Scientist: What is the target, and where does the binder sit?

Colleague: It is a probable cyclic pyranopterin monophosphate synthase. The site runs along one helix and takes in a neighbouring loop and strand. All the structures and binding outcomes here are computed, not measured.

Scientist: The target sequence is MSEDLTHTDEEGNVQMVDVGDKPDTARRAVARGEIQLQPSTIQSVRDDDIGKGNVLATARVGAVQAVKHTWETIPMCHQIPITNVETDFDLREDRITLEVAVETTGKTGCEMEALEGVTSGLNVIWDMVKAAEKDEDGQYPETSIGEVRVVTKRKRSLQ

The starting 63-residue minibinder is MERIEITEEVLSMSKDELKALAKEYYKDYLGVDDEAIRESLDALIDEIDDGNKEDVLKFIFGV

Structure prediction before any mutation:
Amino acid sequence: MSEDLTHTDEEGNVQMVDVGDKPDTARRAVARGEIQLQPSTIQSVRDDDIGKGNVLATARVGAVQAVKHTWETIPMCHQIPITNVETDFDLREDRITLEVAVETTGKTGCEMEALEGVTSGLNVIWDMVKAAEKDEDGQYPETSIGEVRVVTKRKRSLQ
Amino acid sequence: MERIEITEEVLSMSKDELKALAKEYYKDYLGVDDEAIRESLDALIDEIDDGNKEDVLKFIFGV
Repeated sequence: MSEDLTHTDEEGNVQMVDVGDKPDTARRAVARGEIQLQPSTIQSVRDDDIGKGNVLATARVGAVQAVKHTWETIPMCHQIPITNVETDFDLREDRITLEVAVETTGKTGCEMEALEGVTSGLNVIWDMVKAAEKDEDGQYPETSIGEVRVVTKRKRSLQ
Repeated sequence: MERIEITEEVLSMSKDELKALAKEYYKDYLGVDDEAIRESLDALIDEIDDGNKEDVLKFIFGV
């Protein structure tokens, strides 16, 4: 007898799980990326001295919005119930790193949401600081976004 | 739950009312309620002036 659907009591008796009937799990994904900037631009961000406003607050709000609305921009991503978003900026001498952790409950992971939060948050930083990064020709010779990756993914039972 | 709309009622709110609304929205609709997001929302709303209010609120509420 292959797979039968059986019942599990709360004491953990053996359960046969139907291949097509997975339980929901708690899921977490962390993505990271960075924007390379001139050191003077980073100091201006630290000093809250960028004319467009508070760079990191703007980027944080943008990242959270992008996470929540990833399903609107990535065609194969379905809407999922986001239960938490964490954002962490680390300002270094020549770059700012952004780490975005996303949590959800369901049958699919959330790494694409975390990646969208990172790329959107870093793009907001770029837009906020672009006047400081432009050279005389209007180019961005010292500015790049890179090192975008999924750092971790994990899931745990809700039972 | 749906995204909030920027109505004339919302546009007429004080900064204190907008801070409370934004935090409630992030907590209840977006599922995010930590110190970092609360401080970020406060900072953005504190920078509202007569020329940027609608743009800032559209950004905060994702519209």

Each round mutates the baseline, the best binder so far. How would you classify S40D with E47L?

Colleague: As sharply affinity-reducing, by prediction. Binder S40, on helix 3, lies against target A57 and hydrogen-bonds to target R60, while binder E47 bonds to the backbone of target N54. The variant cannot be placed reliably, so I have no new contacts to compare and cannot divide the blame.

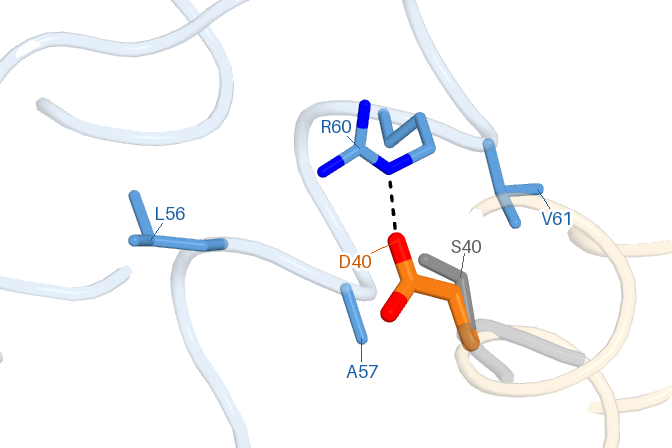
S40D near target A57, R60 and V61, with the old side chain gray, the new one orange and target residues blue. In every panel, a dashed line is a polar contact in that particular model; the description keeps to bonds found in a majority of the models.

Scientist: Will R3Q with S40T let the binder engage more strongly?

Colleague: No, it is predicted to bind far less strongly. Binder R3, in a loop, forms a salt bridge with target E72 and a hydrogen bond with target H69. Glutamine lacks that charge, and threonine adds a branch at position 40. Either could hurt, but no dependable structure emerges to show which.

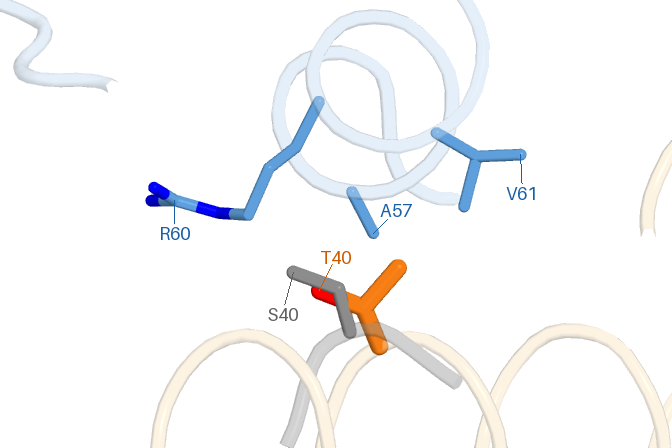
S40T beside target A57, R60 and V61.

Scientist: Is L41E worse at binding than the baseline?

Colleague: Yes, it is predicted to be worse. Both side chains at this helix 3 position only graze target V61, and the variant gains contacts elsewhere, so the interface doesn't explain it. Replacing leucine with a charge might disturb the binder's own packing.

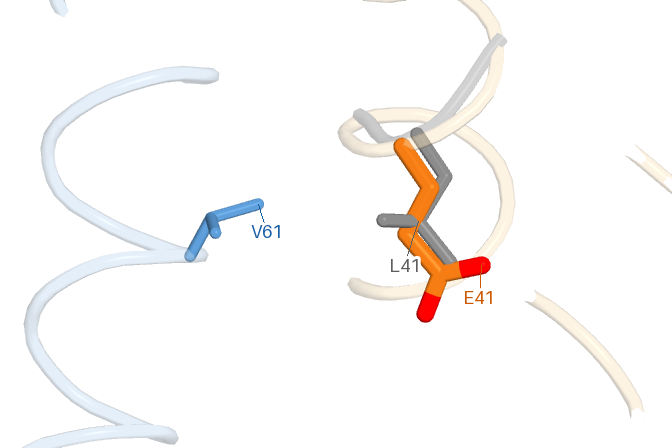
L41E beside target V61.

Scientist: In what direction would V32I, I37T and A43F move binding?

Colleague: Downward, in the prediction. Binder loop residue I32 keeps target V85 and adds target V64, and binder F43 settles against target N54 and A57. But binder T37 loses the packing that isoleucine makes on target R60. That loss may outweigh the gains, though no mutation is isolated.

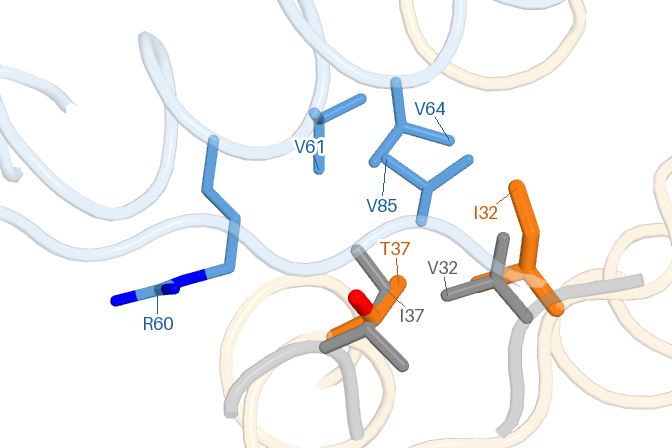
V32I and I37T near target R60, V61, V64 and V85.

Scientist: How does F59L classify?

Colleague: As affinity-enhancing in the model, so it becomes the baseline. On helix 4, the smaller leucine still rests on target T58 and V61 but no longer reaches target G62. Binder E47 also loses its bond to target N54. These losses don't account for the improvement.

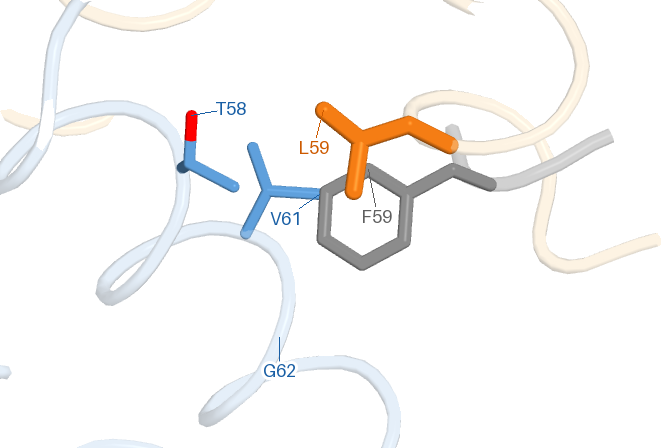
F59L beside target T58, V61 and G62.

Scientist: Will Y29F with L30R strengthen binding?

Colleague: No, predicted binding weakens. Both sit on helix 2. Binder F29 keeps the backbone hydrogen bond to target K68, but loses tyrosine's packing there and its bond to target H69. Binder R30 keeps leucine's contacts with target V64 and K68 and adds target Q65, though its positive charge may be unwelcome beside the lysine.

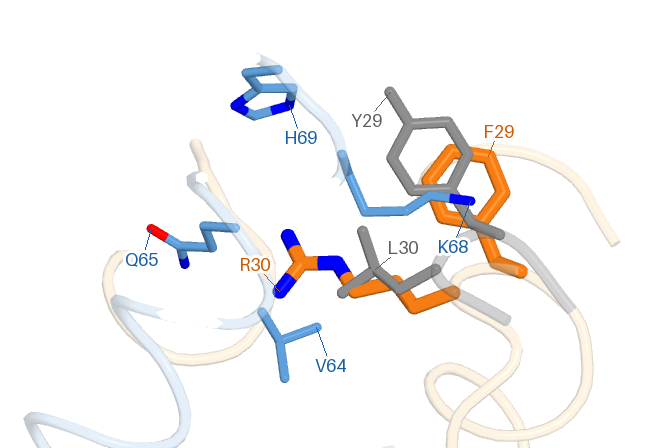
L30R and Y29F near target V64, Q65, K68 and H69.

Scientist: Is Y29W with F61N worse than the baseline?

Colleague: Yes, far worse by prediction, and its placement is uncertain. Tryptophan may be too bulky beside target K68 and H69. Binder F61, on helix 4, only brushes target Q65, so a polar replacement might instead unsettle the binder's fold. Both are guesses.

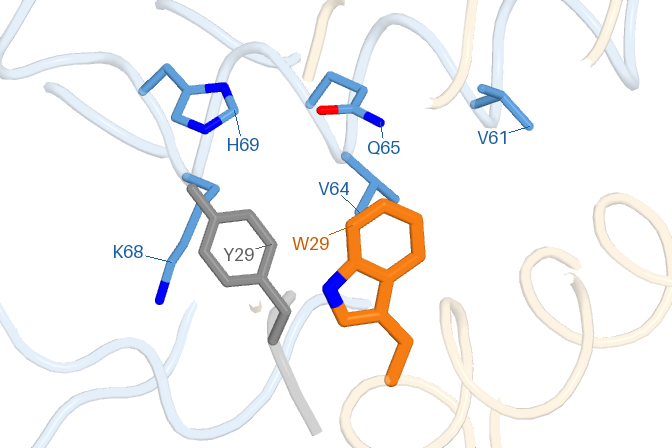
Y29W, laid onto the earlier design's pose, near target V64, Q65, K68 and H69.

Scientist: Which way would Y29R with E47D move binding?

Colleague: Predicted binding stays about level, and the baseline stands. Binder R29 keeps only the backbone bond to target K68, and binder L30 slips off target V64. The shorter binder D47 no longer sits close to the like charge of target D48, which may compensate. So the tyrosine's bond to target H69 seems dispensable, at least in this pairing.

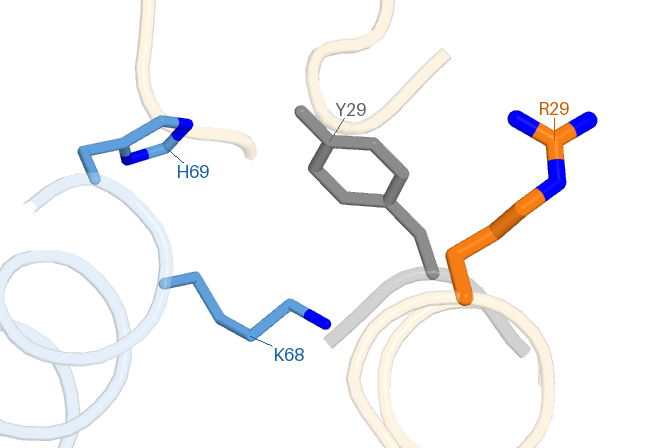
Y29R beside target K68 and H69.

Scientist: How would you classify A43I with L59F?

Colleague: As a predicted gain in affinity, and both carry forward. On helix 3, alanine scarcely reaches target N54, whereas isoleucine packs against target N54 and A57. Binder F59 regains target G62, binder I37 adds target V61, and binder E47 recovers its backbone partner, target N54. Since L59F undoes the earlier mutation, this design differs from the start only by A43I. That suggests the larger hydrophobic side chain usefully fills space.

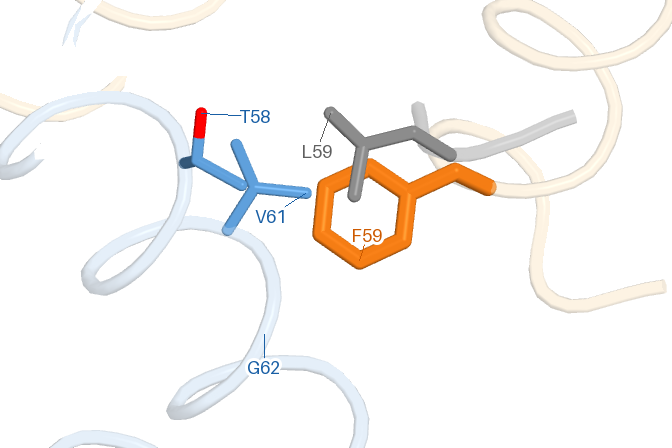
L59F beside target T58, V61 and G62.

Scientist: Will D28E make the binder engage more strongly?

Colleague: No, about as strongly in the model, so the baseline stays. Neither acid at this helix 2 position makes a lasting target contact, and the charge is unchanged.

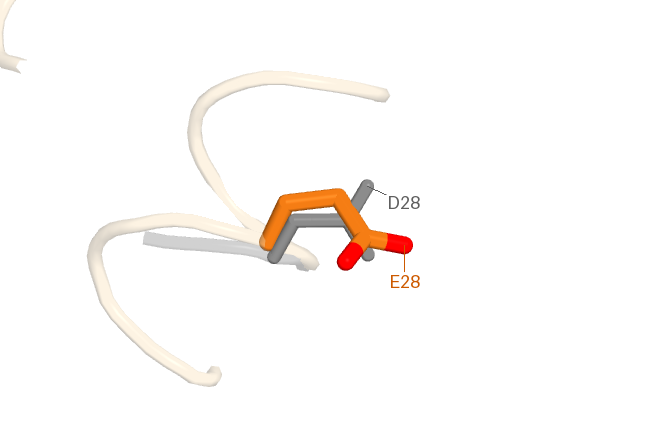
D28E, with no target residue close enough to draw.

Scientist: Is G31T with I37W worse at binding?

Colleague: Yes, it is predicted to be far worse. Binder W37 keeps target R60 and V61 and adds target V64, but binder V32 loses target V85 and binder A36 loses target R60. Binder T31, like the glycine, only skims the target strand. The large ring may displace its neighbours, or the loop may need glycine's flexibility.

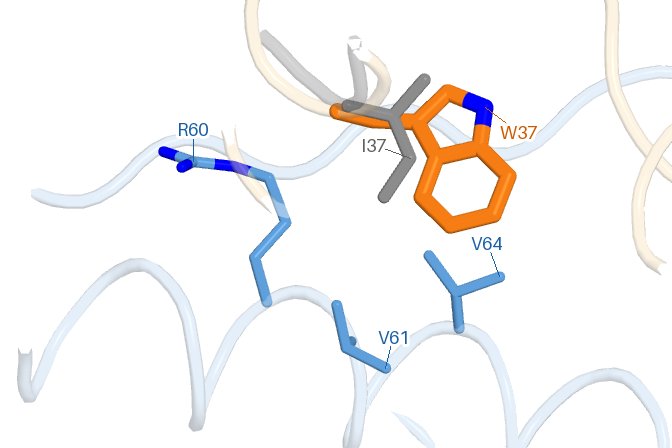
I37W beside target R60, V61 and V64.

Scientist: Where would E47L alone move binding?

Colleague: Downward, as computed. Leucine removes the like-charge pairing with target D48, but gives up packing on target G53 and the bond to the backbone of target N54. Since aspartate is tolerated alongside Y29R without that bond, this loop may simply prefer a polar neighbour.

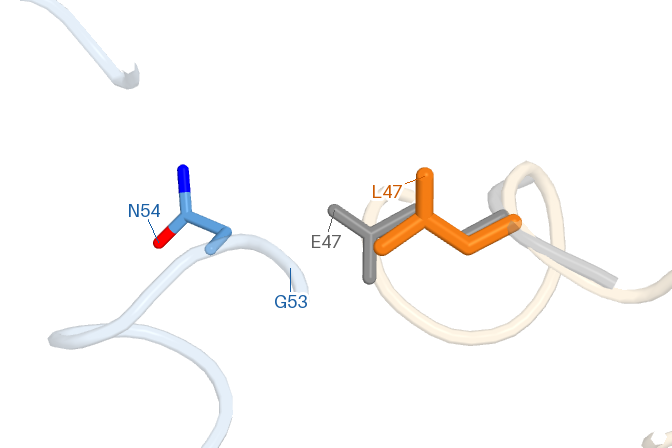
E47L beside target G53 and N54.

Scientist: How do Y26F, L30V and D34N classify together?

Colleague: As affinity-enhancing by prediction, and all three join the baseline. On helix 2, binder F26 keeps target V64 and trades a hydrogen bond to target Q65 for packing. Binder V30 keeps target K68 but releases target V64. In the loop, binder N34 bonds to the backbone of target V85, which aspartate hardly reaches; an amide can donate a hydrogen bond where a carboxylate cannot. Binder I37 also gains target V64, and binder L41 gains target V61. No single mutation can take the credit.

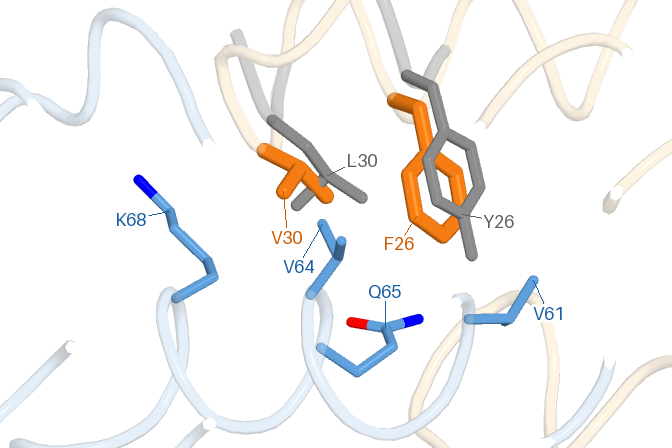
L30V and Y26F near target V61, V64, Q65 and K68.

Scientist: Will R3K with I43E give stronger engagement?

Colleague: No, weaker engagement is expected. Binder K3 stays positive, yet loses the salt bridge to target E72 and the bond to target H69, perhaps for lack of arginine's reach. Binder E43 keeps target A57 but loses target N54. Either change could be responsible.

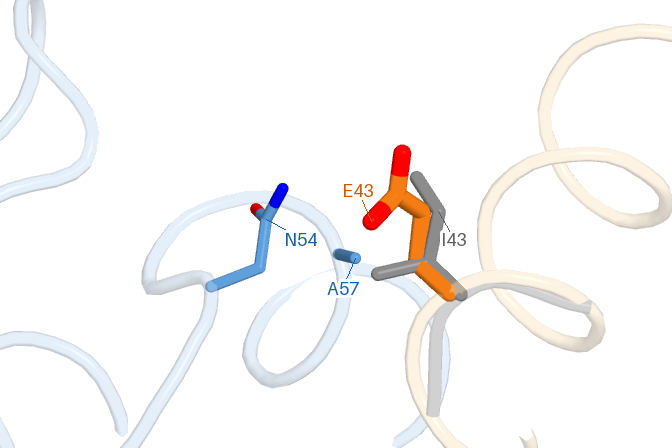
I43E beside target N54 and A57.

Scientist: Is S40A worse than the baseline?

Colleague: Yes, far worse in the prediction. Alanine fits against target A57 and R60 but has no hydroxyl to bond with the arginine. Contacts shift elsewhere too: binder Y25 picks up target K68, while binder Y29 loses its backbone bond to it and binder V30 its packing. I infer that serine's small size and hydrogen bond together help position the binder, which fits the rounds containing S40D and S40T.

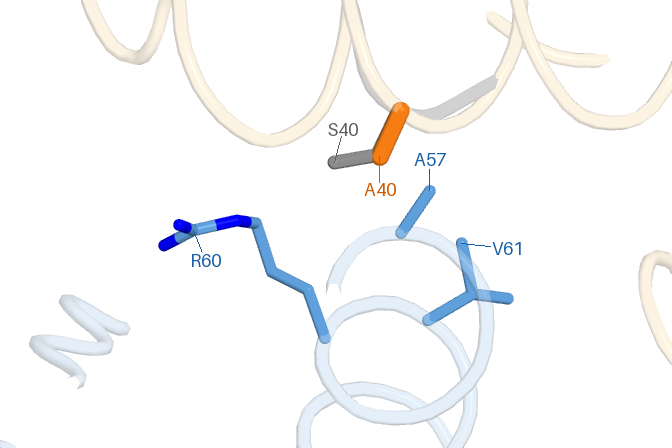
S40A beside target A57, R60 and V61.

Scientist: In what direction would Y25N move binding?

Colleague: Downward, by prediction. Binder Y25, on helix 2, hydrogen-bonds to target Q65, whereas the shorter asparagine just grazes target K68. Binder R3 loses its bond to target H69, and binder Y29 and V30 lose contacts with target K68. The tyrosine may help seat this side of the interface.

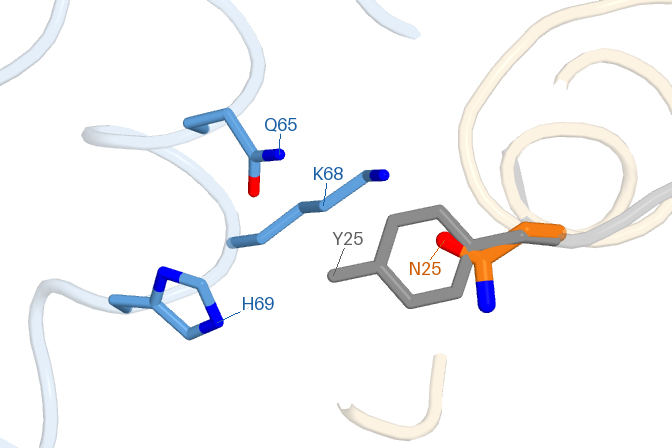
Y25N near target Q65, K68 and H69.

Scientist: Which design comes out best overall?

Colleague: The one carrying Y26F, L30V, D34N and A43I. It is predicted to bind far better than the start, with a confidently modelled interface. Its sequence is MERIEITEEVLSMSKDELKALAKEYFKDYVGVDNEAIRESLDILIDEIDDGNKEDVLKFIFGV

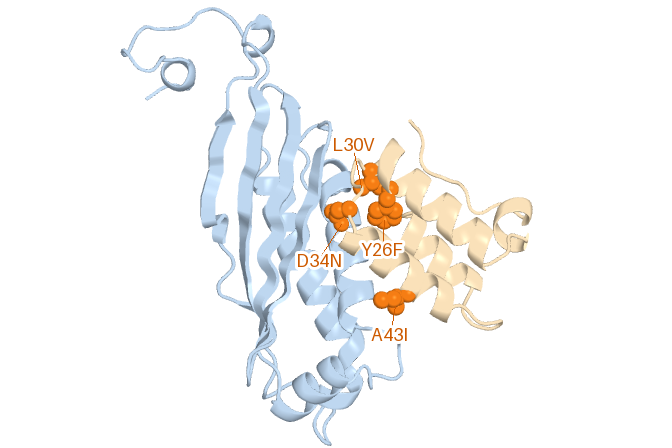
The final complex, with the target pale blue, the binder pale orange and side chains that differ from the start as orange spheres.

Scientist: So what does this target want from a binder?

Colleague: The predictions favor hydrophobic cover over target A57, T58, V61 and V64, supplied by binder F26, I37, L41, I43, L44 and F59, with leucine also serving at 59. Around that they favor well-placed polar groups. The clearest cases are binder S40 at target R60, binder Y25 at target Q65 and binder E47 at target N54. Support for binder R3 at target H69 and E72, and binder N34 at target V85, comes only from combined mutations.

They disfavor replacing binder S40, shortening Y25 to asparagine, or putting glutamate at 41 or leucine at 47. Less certainly, they argue against tryptophan at binder positions 29 and 37, and arginine at 30. Extra contacts alone do not promise better predicted binding.